User: The target is a ribbon-helix-helix domain-containing protein from Alphaproteobacteria, and the binder is a nanobody.

Target sequence: MVKVIKRSLKIAGHSTSISLEEPFWRLLRLAAERQGLGIAALVESIDRTRQGSNLSSAVRVHLLEWMMAEGAIILPDED

Starting nanobody: EVQLVESGGGVVQPGGSLRLSCAASGFTISNYRMSWVRQAPGKGPEWVSSITALVGKTLYADSVKGRFTISRDNSKNTLYLQMNSLRPEDTALYYCARDTFSGGKFLPAVSSQGTLVTVSS

Structure prediction before any mutation:
Amino acid sequence: MVKVIKRSLKIAGHSTSISLEEPFWRLLRLAAERQGLGIAALVESIDRTRQGSNLSSAVRVHLLEWMMAEGAIILPDED
Amino acid sequence: EVQLVESGGGVVQPGGSLRLSCAASGFTISNYRMSWVRQAPGKGPEWVSSITALVGKTLYADSVKGRFTISRDNSKNTLYLQMNSLRPEDTALYYCARDTFSGGKFLPAVSSQGTLVTVSS
């Protein structure tokens, strides 16, 4: 069962809300642990680089890219 | 304190072998993507090999594929690079790194100081 969970995080002194499905919350916790960061610090890093995209979407994309770079997910060529 | 300390460098003839070691302290090596990077005299850093954290996938630069093998021993918290069939162009300072994922790619975040490998007759 997949549902969207909204949580508030304090980022750079501001309260920011993100909404992620539970599996993405699990991945975010793992990604933060594997970089030696708190979740808020990792999300802050993603926020700094997202160039105006929706933060929840930027977090999901980051997690997908991380899983691909880890070799855990392989996407076939679409060309 | 996060530290990486490498060893095993030296002088070897072409066709020879060396095994480099990189002992980690302050973190569990199997939780992170780990890399070997080399820098030849007068050149910039060149990525050599990586082992990923989640599935343990090994990756190699084309220039070393089939000759070098990356591995780790989790009980010793140590990363290895087995280098076989060494060539003069493999001469470089070799160092290990703990990578971080930022901006869609892995980048070295913590590095050792390096061990010199010289391949010459």

Where does the nanobody sit?

Advisor: It covers a mostly helical site, including target Arg34 and Gln35 and the stretch from His62 to Glu70, which leads into a loop at Gly71 and Ala72. Numbering is sequential along each chain and follows no antibody scheme. All structures and outcomes here are computed predictions, untested by experiment.

User: What does the nanobody replacement L54K do?

Advisor: Leu54 rests against target Trp66, Met67 and Glu70, and its backbone hydrogen-bonds to Glu70. With lysine, predicted binding is far weaker, so the start remains the running best. The variant has no reliable placement, possibly because a charged amine suits the nonpolar tryptophan and methionine poorly.

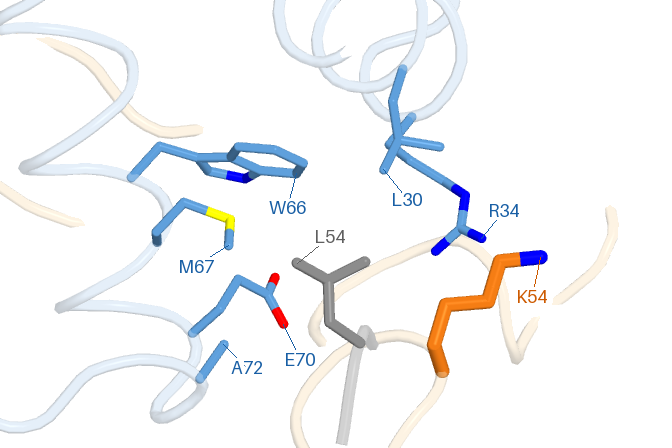
L54K is overlaid on the earlier design's pose near target Trp66, Met67 and Glu70, with the old side chain gray, the new one orange and target residues blue. Here and below, any dashes link polar atoms that lie close in one sampled model; the text counts only contacts that most of the models share.

User: What about Y32F/S102V?

Advisor: Tyr32 lies against target Arg34 and Gln35, while Ser102 grazes target Ser45. Predicted binding is stronger, and this variant becomes the running best. Phe32 keeps tyrosine's contacts and adds target Gly36, and Val102 brushes target Ser45 and Thr49. Both replacements remove a hydroxyl, which may ease burial, but neither can be credited alone.

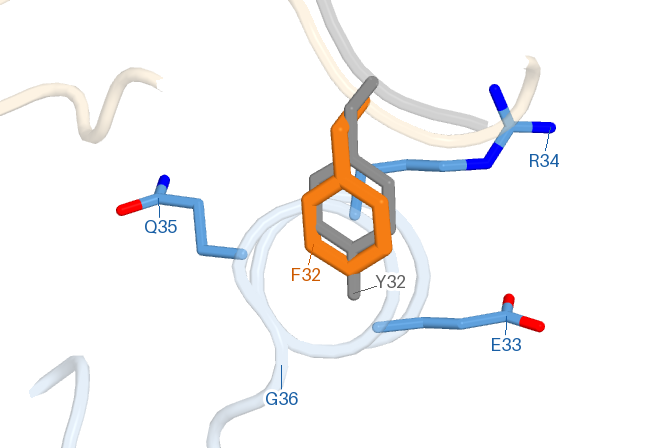
Y32F is shown beside target Arg34, Gln35 and Gly36.

User: How does R33L/T52N fare?

Advisor: Arg33 hydrogen-bonds to the target's Ala69 backbone and forms a salt bridge with its Glu70. Thr52 sits against that glutamate and hydrogen-bonds to its backbone. The pair makes predicted binding much weaker and is dropped. No dependable pose emerges. Leucine cannot make arginine's polar bonds, and asparagine may fit differently from threonine, so either could contribute.

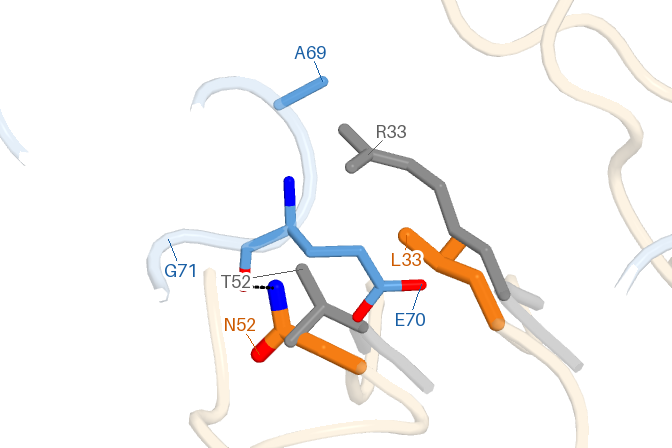
R33L/T52N appears with target Ala69, Glu70 and Gly71.

User: And R33H?

Advisor: This replaces the same arginine, with its bonds to target Ala69 and Glu70. Predicted binding strengthens, giving a new running best. His33 only grazes Glu70, so arginine's bonds appear dispensable. The contacts do not explain the gain, though a shorter side chain may be easier to accommodate.

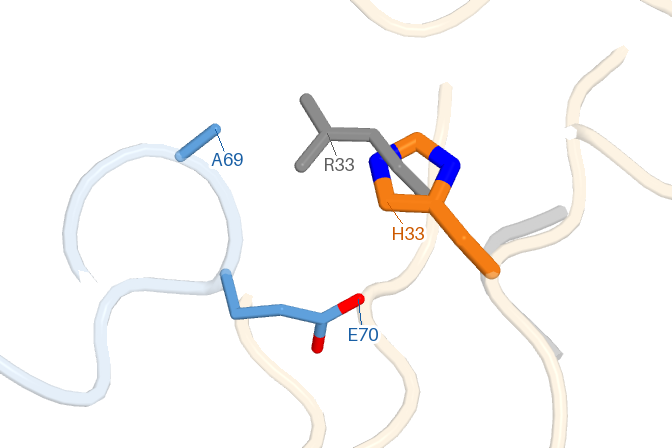
R33H is drawn with target Ala69 and Glu70.

User: What happens with R98T/T100Q?

Advisor: Arg98 lightly touches target Gln35 and Gly36, and Thr100 hydrogen-bonds to that glutamine. Predicted binding is weaker, so neither replacement is kept. Thr98 has no consistent target contact, while Gln100 hydrogen-bonds to the target's Gln35 backbone and meets its Leu37. Those new contacts apparently do not make up for what is lost.

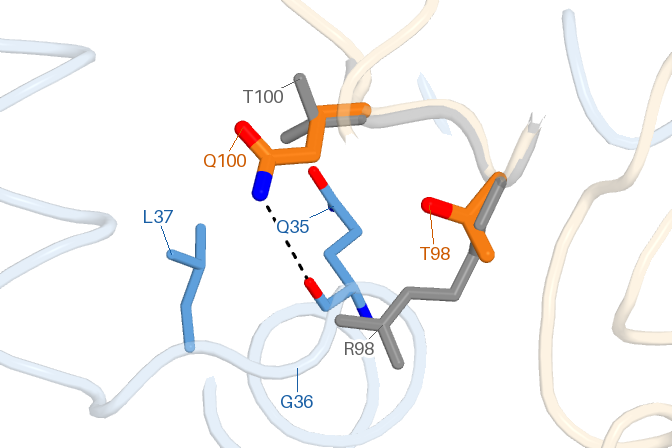
R98T/T100Q is shown near target Gln35, Gly36 and Leu37.

User: What about N31L/F101Y?

Advisor: Asn31 leans on target Arg34. Phe101 nestles among target His62, Glu65, Trp66 and Ala69, and its backbone hydrogen-bonds to target Gln35. The variant is discarded, with far weaker predicted binding and no trustworthy pose. Tyrosine's hydroxyl may crowd the ring's site, although the leucine could also be responsible.

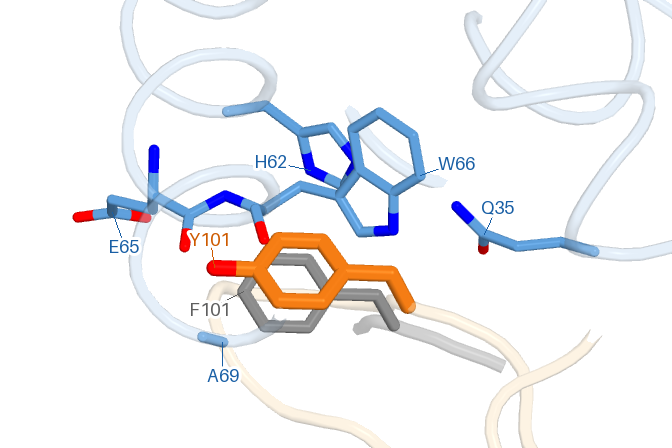
F101Y is overlaid on the earlier design's pose among target His62, Glu65, Trp66 and Ala69.

User: How does A53S/T100I compare?

Advisor: Ala53 hydrogen-bonds through its backbone to target Glu70, and Thr100 bonds to target Gln35. Stronger predicted binding makes this the running best. Ser53 keeps the backbone bond, adds another to target Arg34, and bonds to Glu70 through its hydroxyl. Ile100 merely brushes Gln35. Serine's polar network is a plausible reason, but its effect is not isolated.

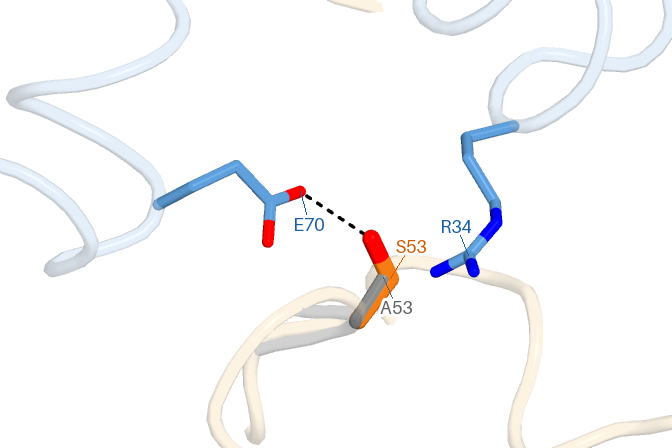
A53S appears with target Arg34 and Glu70.

User: And H33P/F106L?

Advisor: His33 grazes target Glu70, while Phe106 lies across target Trp66, Ala69 and Glu70. Predicted binding weakens sharply, and the running best stands. Pro33 lightly touches target Arg34 and Glu70, Leu106 only skims Ala69, and binder Ser53 loses its backbone bond to Arg34. Lost aromatic packing probably matters, and proline may also distort the neighboring loops.

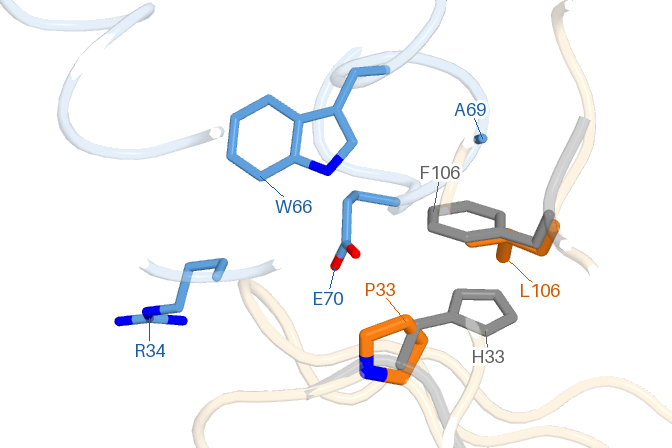
H33P/F106L is drawn with target Arg34, Trp66, Ala69 and Glu70.

User: What does F32Q do?

Advisor: Phe32 covers target Arg34, Gln35 and Gly36. Glutamine gives weaker predicted binding and is not kept. It stays against Arg34 and hydrogen-bonds to the target's Glu33 backbone, and binder Leu54 gains contact with Arg34. However, its packing against Gln35 and Gly36 is gone, suggesting that a broad ring serves this helix end better than an added hydrogen bond.

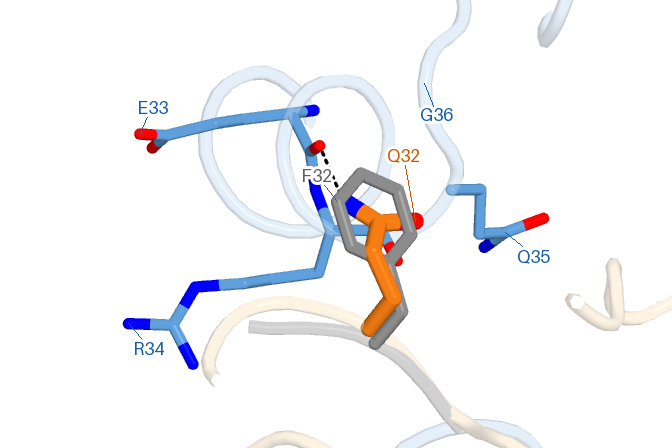
F32Q is shown beside target Glu33, Arg34, Gln35 and Gly36.

User: What about N31D/I100S?

Advisor: In the running best, Asn31 just reaches target Arg34, and Ile100 just reaches target Gln35. Predicted binding is weaker with this pair, so both residues stay. Asp31 and Ser100 make the same faint contacts, with no salt bridge from the aspartate. Binder Ser53 loses its backbone bond to Arg34, so the cost may be indirect.

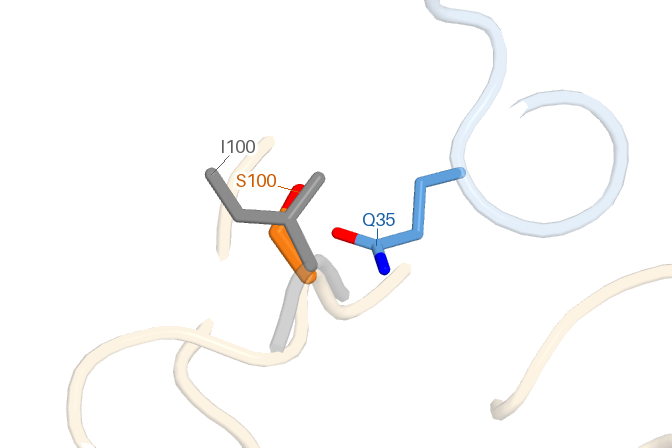
I100S appears beside target Gln35.

User: How does S53M/V102T fare?

Advisor: Ser53 hydrogen-bonds to target Arg34 and Glu70, and Val102 brushes target Ser45 and Thr49. Much weaker predicted binding rules this variant out, and its position on the target is uncertain. Methionine lacks serine's hydroxyl and may be too bulky, though the threonine could share the blame.

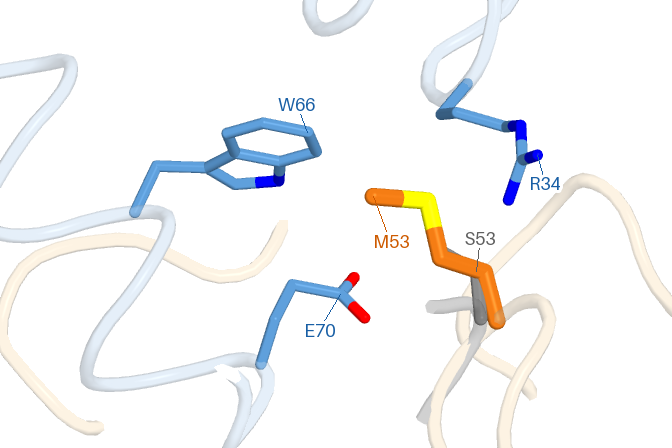
S53M is overlaid on the earlier design's pose near target Arg34, Trp66 and Glu70.

User: And R98T by itself?

Advisor: Arg98 makes only glancing contact with target Gln35 and Gly36. With threonine, predicted binding is weaker, so arginine remains. Thr98 again has no consistent target contact. Arginine's reach may matter, or it may support the nanobody's own loop, and its loss could explain part of the R98T/T100Q result.

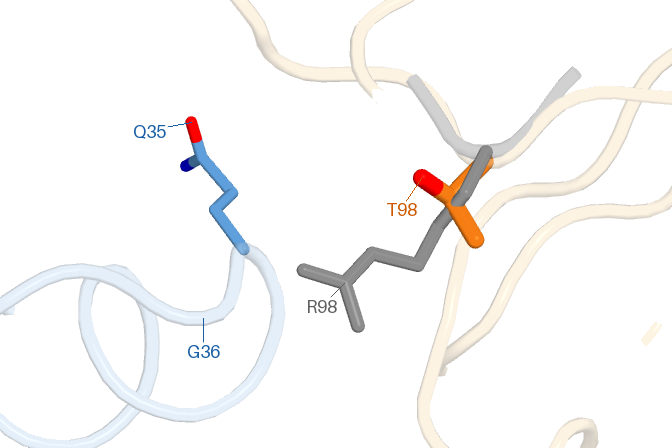
R98T is drawn with target Gln35 and Gly36.

User: What happens with T52K/V102A?

Advisor: Thr52 touches target Glu70 and bonds to its backbone, while Val102 skims target Ser45 and Thr49. Predicted binding weakens, leaving the running best unchanged. Lys52 still touches Glu70 but bonds to the target's Ala69 backbone instead, and Ala102 grazes only Ser45. The shifted bond or the smaller nonpolar surface could account for this.

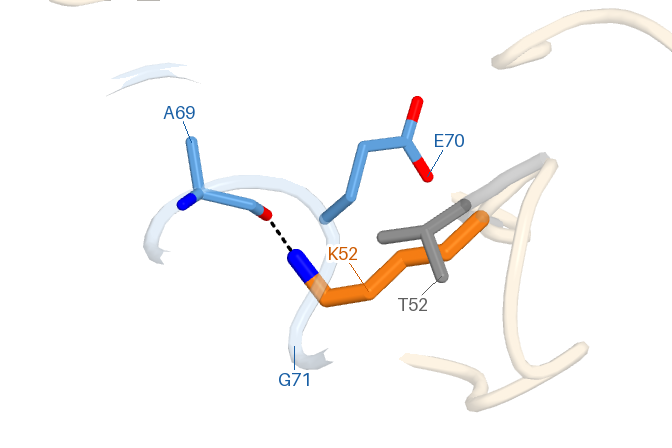
T52K is shown near target Ala69, Glu70 and Gly71.

User: What about R98H/F106V?

Advisor: Arg98 grazes target Gln35 and Gly36, and Phe106 spans target Trp66, Ala69 and Glu70. Here predicted binding is far weaker, and the pair is dropped. His98 makes no lasting target contact and Val106 only brushes Ala69, although binder Asn31 settles against target Arg34. Both new side chains are probably too short to cover the same surfaces.

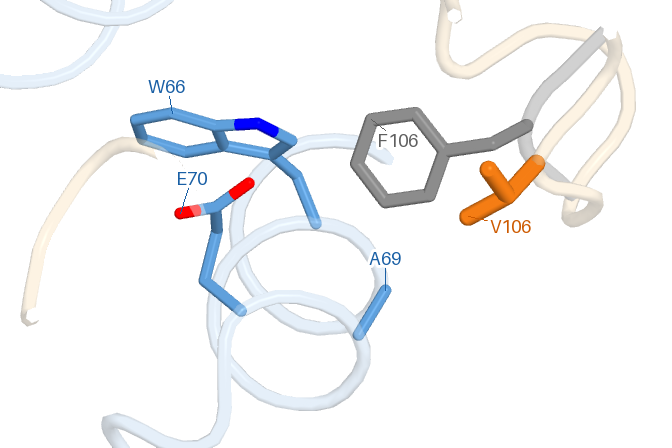
F106V appears with target Trp66, Ala69 and Glu70.

User: How does T52S/R98F compare?

Advisor: Thr52 rests on target Glu70 and bonds to its backbone, and Arg98 lightly meets target Gln35 and Gly36. The result is much weaker predicted binding, so neither replacement carries forward. Ser52 preserves threonine's contacts, and Phe98 still grazes Gln35. Such small contact changes do not explain so large a loss.

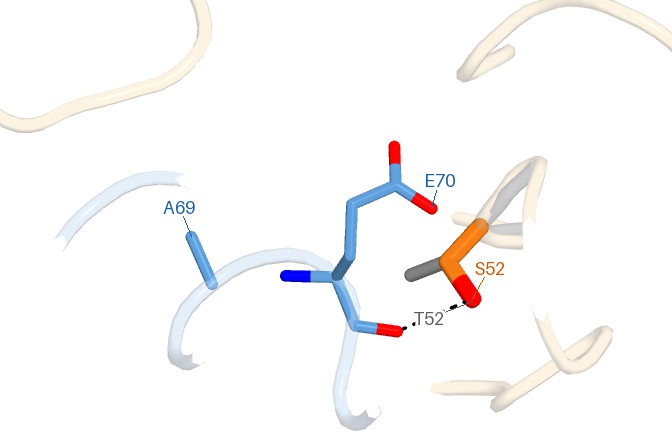
T52S is drawn beside target Ala69 and Glu70.

User: What does F106K do?

Advisor: Phe106 presses against target Trp66, Ala69 and Glu70. Lysine makes predicted binding weaker and is not adopted. It keeps contact with Ala69 and forms a salt bridge with Glu70, but loses Trp66. The charge pair seems to be worth less than a ring against the tryptophan.

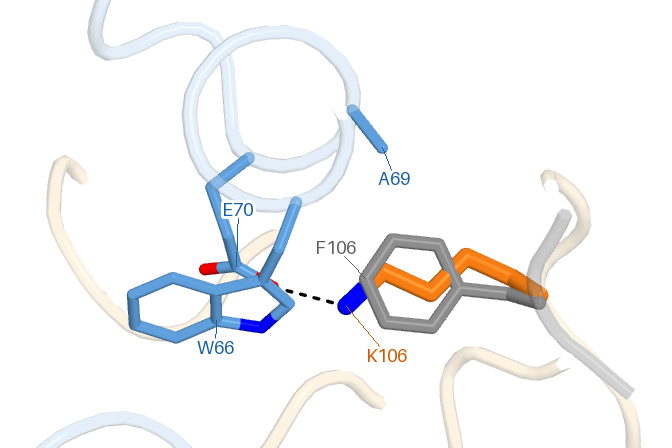
F106K is shown with target Trp66, Ala69 and Glu70.

User: Which design is best overall?

Advisor: It is the one carrying Y32F/R33H/A53S/T100I/S102V. Its predicted binding is far stronger than the start's, and its interface is modelled with confidence.

Final nanobody: EVQLVESGGGVVQPGGSLRLSCAASGFTISNFHMSWVRQAPGKGPEWVSSITSLVGKTLYADSVKGRFTISRDNSKNTLYLQMNSLRPEDTALYYCARDIFVGGKFLPAVSSQGTLVTVSS

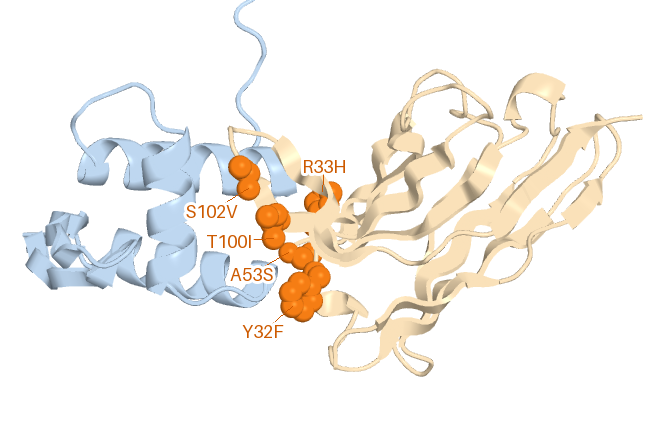
The whole final complex shows the target in pale blue and the nanobody in pale orange, with side chains that differ from the start as orange spheres.

User: What does this target want from a binder?

Advisor: The predictions favor nonpolar side chains around target Trp66 and Ala69, supplied by binder Leu54, Phe101 and Phe106, with binder Val55 against the target's Gly71 and Ala72. They also favor an aromatic ring at binder position 32, covering target Arg34 through Gly36.

Near target Glu70, they favor small hydrogen-bonding residues. Binder Thr52 bonds to its backbone, and binder Ser53 links it with target Arg34. Elsewhere on the binder, histidine is preferred to arginine at 33, and Arg98 is worth keeping despite its faint contacts. Ile100 and Val102 sit at the rim, with their individual value unresolved.

The predictions argue against lysine at binder position 54 or 106, glutamine at 32 and threonine at 98. Smaller aliphatic residues at 106, bulk at 52 or 53 and tyrosine at 101 also look unfavorable, though that evidence comes only from paired replacements. At positions 32 and 106, predicted binding is stronger when the ring is kept than when it is traded for a hydrogen bond or salt bridge.